The target was a PqqD family peptide modification chaperone from Actinomycetota.

Target sequence: MTISADTVVGRADVVWRRTFDRVLVRVPGEGVVVELAGTAVALWDRVEQPCRFDDLCAELAGRHGADLGTVTADVAAAVGELTAGGVLDGG

Starting nanobody, numbered sequentially: QVQLQESGGGLVQAGGSLRLSCAASGRTFSIDTMGWFRQAPGKEREFVAAVKWSNGDTYNADSVKGRFTISRDNAKNTVSLQMNSLKPEDTAVYYCAADTRQGEFGDYIIYWGQGTQVTVSS

All structures and binding outcomes here were computed, and none was tested by experiment.

## Mutant 1

In the binder's CDR3 loop, Gly106 was changed to Phe and Asp107 to Met. Gly106 had only grazed the target, while Asp107 hydrogen-bonded to the target's Thr39 and Ala40. The modelled interaction got much stronger, and this mutant became the parent.

Met107 reached the target's Leu43, Asp74 and Val75, and Phe106 bonded to Thr39 through its backbone. This largely nonpolar patch probably suited methionine better than a charged group, although the replacements were not separated.

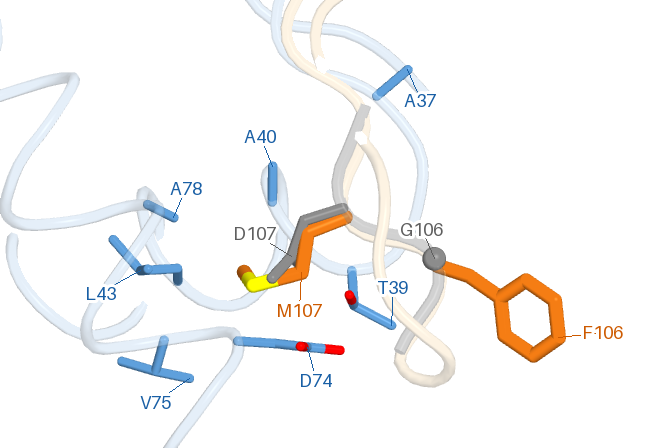
Gly106 to Phe and Asp107 to Met by the target's Thr39, Ala40 and Leu43, with old side chains gray, new ones orange and target residues blue. The close-ups each come from a single predicted structure, whose polar contacts are dashed; the description keeps to bonds found in a majority of the models.

## Mutant 2

Phe105 was changed to Glu and Tyr111 to Phe, both in CDR3. Phe105 had packed against target residues including Leu60, His64, Ala66 and Val71, and Tyr111 had hydrogen-bonded to the target's Glu81. Predicted binding was greatly reduced.

Glu105 lost most of that packing and brought a negative charge close to the target's Asp74. Phe111, lacking a hydroxyl, lost Glu81. Either change could have been costly.

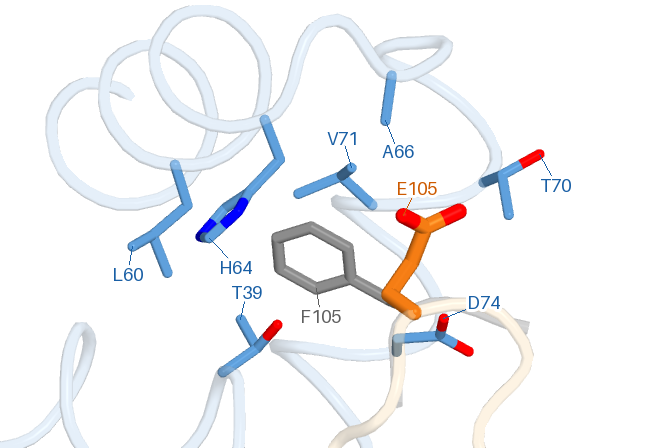
Phe105 to Glu near the target's Leu60, Val71 and Asp74.

## Mutant 3

Ser30 to Gly in CDR1 was paired with Ile109 to Tyr in CDR3. Ser30 had no stable contact, whereas Ile109 lay against the target's Leu36, Ala78 and Leu82. The mutant was predicted to bind far worse.

No reliable pose emerged. Tyrosine may have been too large for this hydrophobic site between strand and helix.

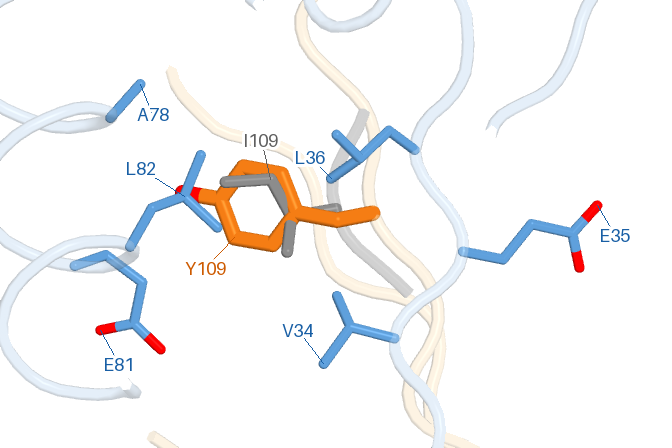
Ile109 to Tyr near the target's Leu36, Ala78 and Leu82.

## Mutant 4

Phe106 was returned to Gly, and Tyr108 was changed to Lys. Their backbones had bonded to the target's Thr39 and Ala37, respectively. Predicted binding was essentially unchanged, and the parent was kept.

Both backbone pairings survived, suggesting that these side chains mattered little and that Met107 had supplied most of the gain in mutant 1.

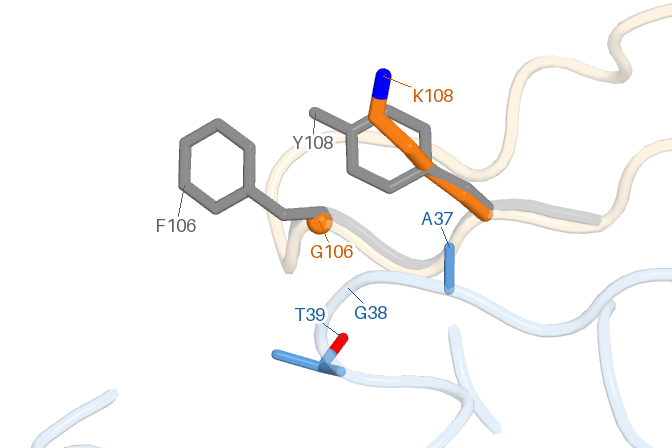
Phe106 to Gly and Tyr108 to Lys beside the target's Ala37, Gly38 and Thr39.

## Mutant 5

Phe106 was changed to Ser and Met107 to Phe. Both had made backbone bonds to the target's Thr39, and Met107 also touched Ala40 and Leu43. The pair was predicted to weaken binding.

Phe107 covered the same patch and added the target's Ala78, but lost its bond to Thr39, while the binder's Phe105 left the target's Val75. A rigid ring may have fitted less well than flexible methionine.

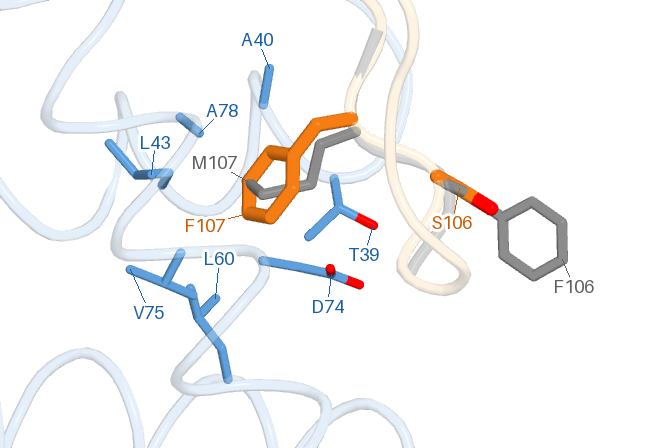
Phe106 to Ser and Met107 to Phe near the target's Thr39, Leu43 and Ala78.

## Mutant 6

Phe105 to Asp was combined with Ile109 to Tyr. Phe105 had rested on the target's Val71 and its neighbours, and Ile109 on Leu36, Ala78 and Leu82. The modelled interaction got much weaker.

The binder could not be placed with confidence. Repulsion from the target's Asp74 and crowding by tyrosine were both plausible causes.

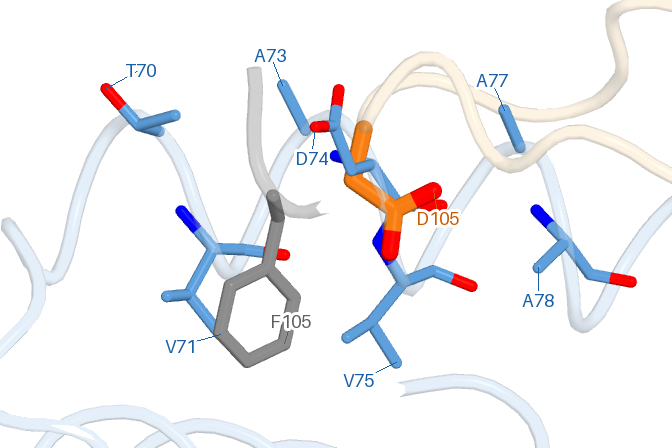
Phe105 to Asp, laid onto the parent's pose, near the target's Val71 and Asp74.

## Mutant 7

Phe105 was changed to Leu and Ile109 to Val, shrinking the side chains that touched the target's Leu60 and Ala78, respectively. This was predicted to diminish binding sharply.

Leu105 no longer reached the target's Leu60, His64, Ala66 or Val75, and Val109 lost Ala78. Hydrophobic character alone seemed insufficient without the size to fill these sites.

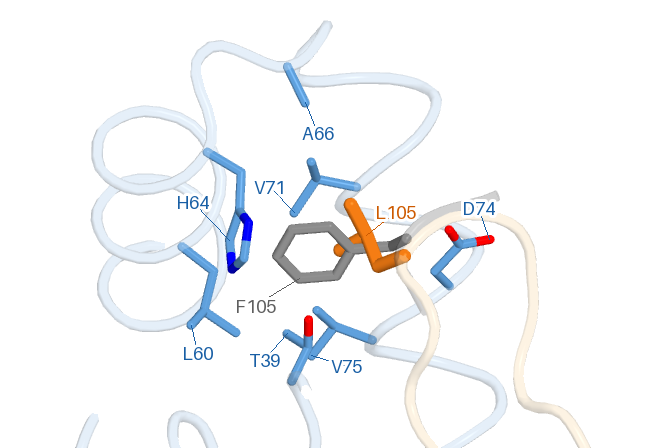
Phe105 to Leu near the target's Leu60, His64 and Val71.

## Mutant 8

Glu104 in CDR3 was changed to Thr and Ile109 to Pro. The Glu104 backbone had bonded to the target's Asp74, and Ile109 had packed on Leu36, Ala78 and Leu82. Predicted binding fell steeply.

No dependable pose was found. Proline may have distorted the stretch of CDR3 that paired with the target's strand.

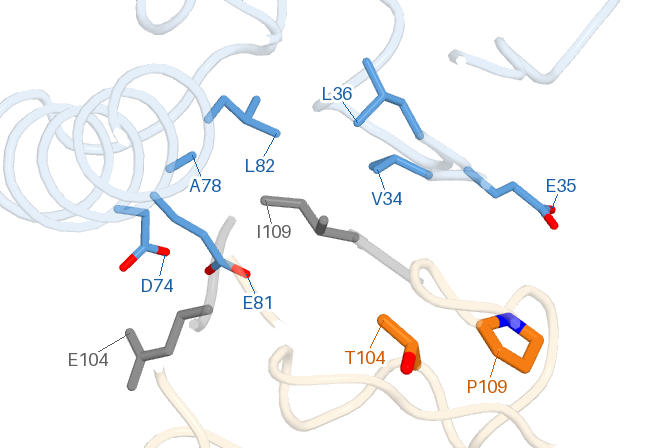
Glu104 to Thr and Ile109 to Pro, laid onto the parent's pose, near the target's Leu36 and Asp74.

## Mutant 9

Lys52 in CDR2 and Gly103 in CDR3 were both changed to Tyr. Lys52 had no lasting contact, and Gly103 only brushed the target's Asp74. Predicted binding was improved, making this the new parent.

Tyr103 lay along the target's helix at Asp74, Ala77 and Ala78 and hydrogen-bonded to Glu81. The small alanines probably left room for its ring. Tyr52 stayed clear of the target, so Tyr103 was the likelier contributor.

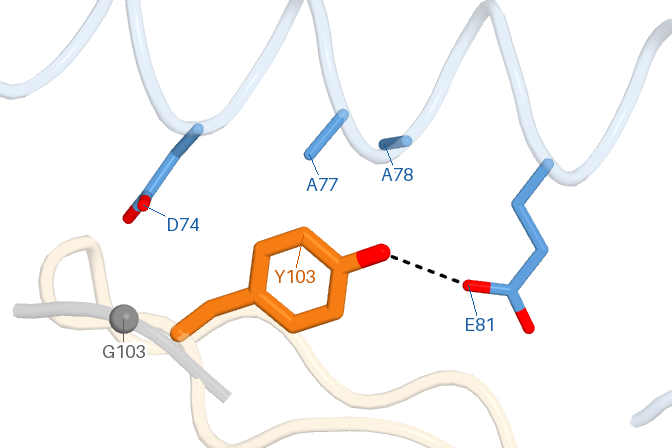
Gly103 to Tyr beside the target's Asp74, Ala77, Ala78 and Glu81.

## Mutant 10

In CDR3, Arg101 was changed to Tyr and Phe106 to Leu. Arg101 had touched the target's Ala77, and the Phe106 backbone had bonded to Thr39. The mutant was predicted to bind worse.

Both contacts persisted, although the binder's Arg27 lost a bond to the target's Ala84. The contacts offered little explanation, but removing a positive charge near an acidic helix may have mattered.

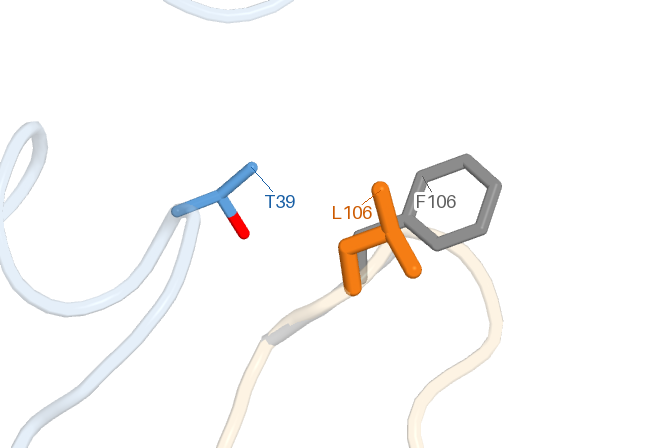
Phe106 to Leu beside the target's Thr39.

## Mutant 11

Tyr103 was returned to Gly and Phe105 was changed to Pro. Both rings had packed on the target's Asp74, with Tyr103 extending to Glu81 and Phe105 to Leu60. The modelled interaction became far weaker.

Gly103 scarcely met the target, and Pro105 had no stable contact. Losing both aromatic anchors probably explained the result.

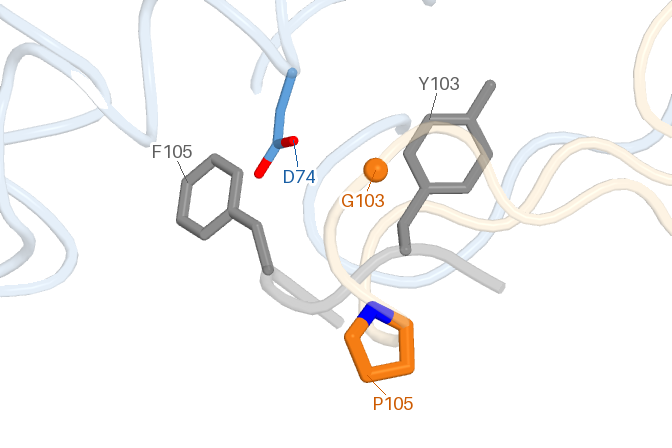
Tyr103 to Gly and Phe105 to Pro near the target's Asp74, with the parent laid onto the new pose.

## Mutant 12

Arg27 in CDR1 was changed to Phe and Asp99 in CDR3 to Glu. Arg27 had hydrogen-bonded to the backbone of the target's Ala84, while Asp99 had no regular contact. The replacements were predicted to boost binding and were carried forward in a new parent.

Neither new residue steadily touched the target. However, the binder's Val2, Thr28 and Phe29 now packed on the target's Glu30, Ala84 and Gly80, respectively, suggesting an indirect effect through loop shape.

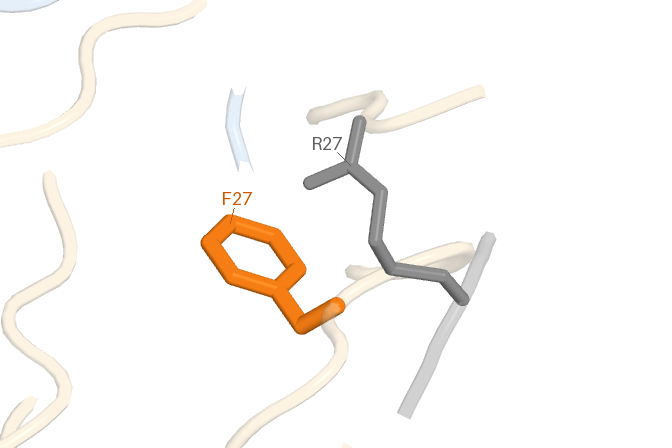
Arg27 to Phe, with the parent laid onto the new pose and no target residue close enough to draw.

## Mutant 13

Tyr108 was changed to Met and Ile109 to Ala. Tyr108 had paired with the target's Ala37, and Ile109 had touched Leu36, Ala78, Glu81 and Leu82. Predicted binding was much reduced.

Met108 preserved the pairing, but Ala109 made only glancing contact, and CDR1 lost its packing. Alanine probably left the hydrophobic site underfilled.

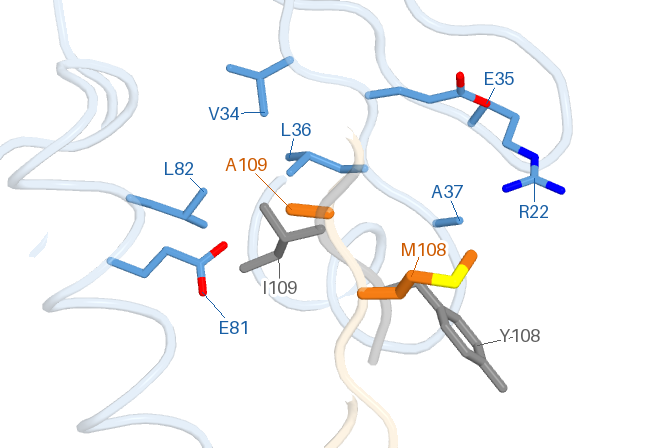
Tyr108 to Met and Ile109 to Ala near the target's Leu36, Ala37 and Leu82.

## Mutant 14

Tyr103 to Ser was paired with Ile109 to Thr. Both original residues had touched the target's Ala78 and Glu81. The mutant was predicted to bind much worse.

Ser103 lost contact, and Thr109 retained only the target's Leu36. These small polar side chains apparently could not cover the helix.

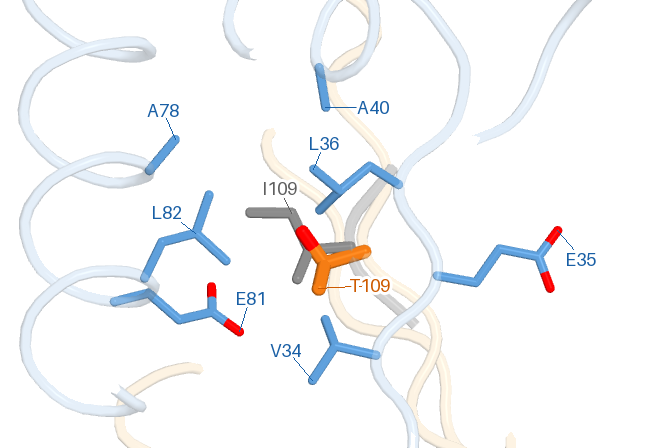
Ile109 to Thr near the target's Leu36, Ala78 and Leu82.

## Mutant 15

Tyr103 was changed to Leu and Tyr111 to Met. Each tyrosine had hydrogen-bonded to the target's Glu81. The changes were predicted to weaken binding greatly.

Leu103 made no stable contact, while Met111 packed on the target's Val32 and Val34. Neither side chain could donate a hydrogen bond to Glu81, a likely reason for the loss.

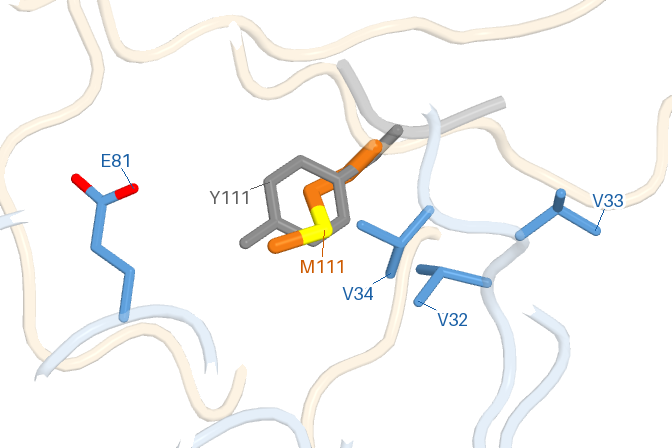
Tyr111 to Met near the target's Val32, Val34 and Glu81.

## Mutant 16

Tyr108 was changed to Met and Ile109 to Lys. Tyr108 had lain on the target's Ala37, and Ile109 between Leu36 and the helix. The modelled interaction weakened markedly.

Met108 kept its contacts. Lys109 formed a salt bridge with the target's Glu81 but lost Ala78 and Leu82, so charge pairing seemed a poor substitute for hydrophobic fit.

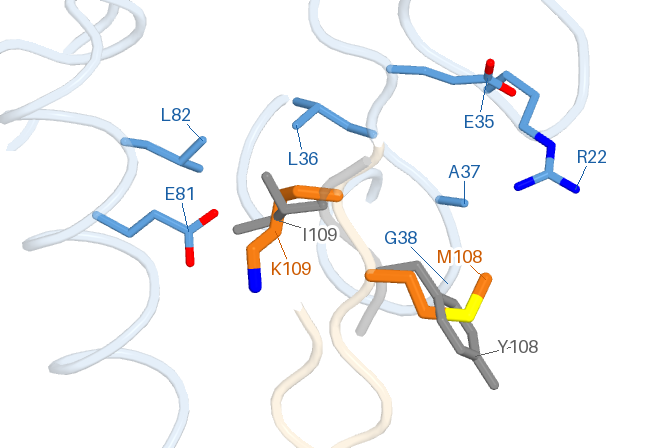
Tyr108 to Met and Ile109 to Lys near the target's Leu36, Glu81 and Leu82.

## Mutant 17

Thr28 in CDR1 was changed to Glu and Arg101 to Val. They had packed on the target's Ala84 and Ala77, respectively. Predicted binding was reduced.

Both new residues only skimmed the target. Besides giving up packing, the pair made the binder more negative near an acidic helix, which may have contributed.

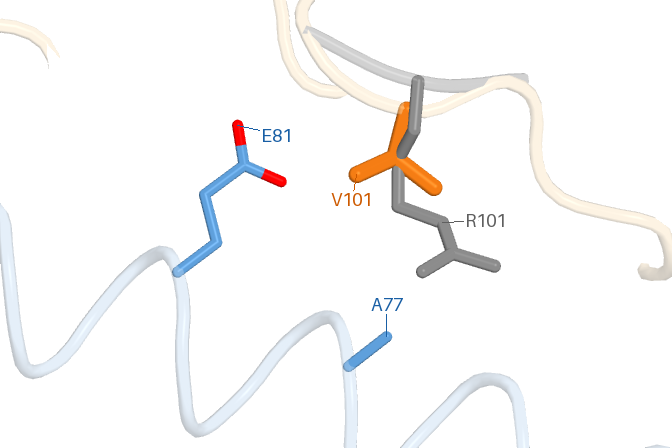
Arg101 to Val near the target's Ala77 and Glu81.

## Mutant 18

Tyr103 was changed to Asn and Tyr111 to Lys. Both had bonded to the target's Glu81, with their rings on Ala77 and Val34, respectively. The pair was predicted to diminish binding severely.

Asn103 touched only the target's Asp74. Lys111 kept Val34 and formed a salt bridge with Glu81, which apparently could not make up for the missing tyrosines.

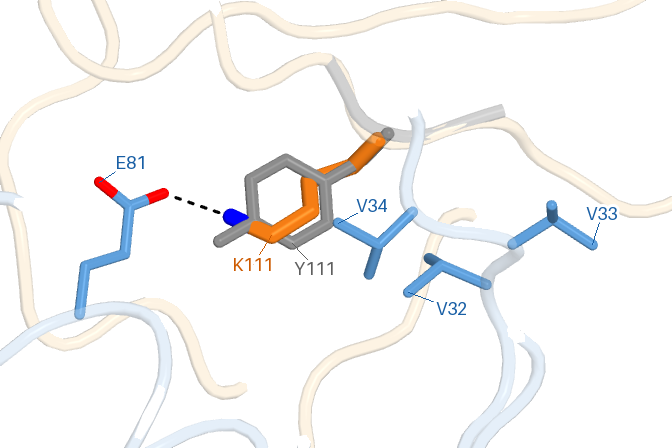
Tyr111 to Lys near the target's Val32, Val34 and Glu81.

## The final design

Mutant 12 was the best overall. It carried Phe27, Tyr52, Glu99, Tyr103, Phe106 and Met107, and was predicted to bind far better than the starting nanobody, with a confidently modelled interface.

Final sequence: QVQLQESGGGLVQAGGSLRLSCAASGFTFSIDTMGWFRQAPGKEREFVAAVYWSNGDTYNADSVKGRFTISRDNAKNTVSLQMNSLKPEDTAVYYCAAETRQYEFFMYIIYWGQGTQVTVSS

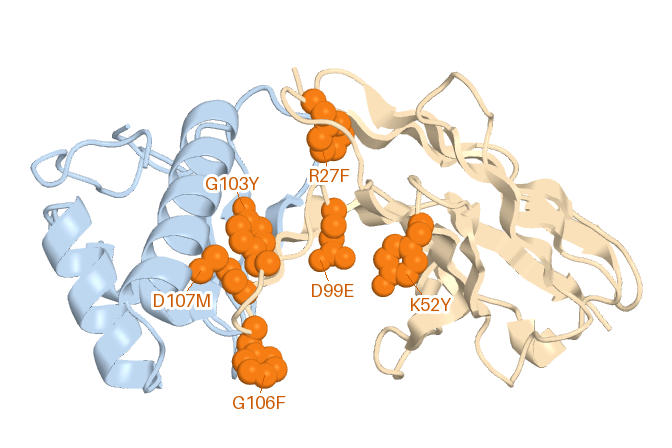
The whole final complex, with the target pale blue, the binder pale orange and side chains that differ from the start as orange spheres.

## What the predictions favored

The predictions favored a binder whose backbone at Tyr108, Ile110 and Trp112 paired with the target's strand at Ala37, Glu35 and Val33. Around this pairing they preferred well-fitted hydrophobic side chains: Phe105 against the target's Val71, flexible Met107 against Thr39 and Ala40, and Ile109 among Leu36, Ala78 and Leu82. The binder's Tyr103 and Tyr111 each combined ring packing with a hydrogen bond to the target's Glu81. Binder positions 106 and 108 worked mainly through their backbones and appeared more tolerant.

Because replacements came in pairs, individual contributions remained inferences. The models nevertheless argued against acidic or smaller residues at binder position 105, against larger, smaller or charged residues at 109, and against giving up either tyrosine or Arg101. Even a new salt bridge to the target's Glu81 did not rescue predicted binding when packing was lost.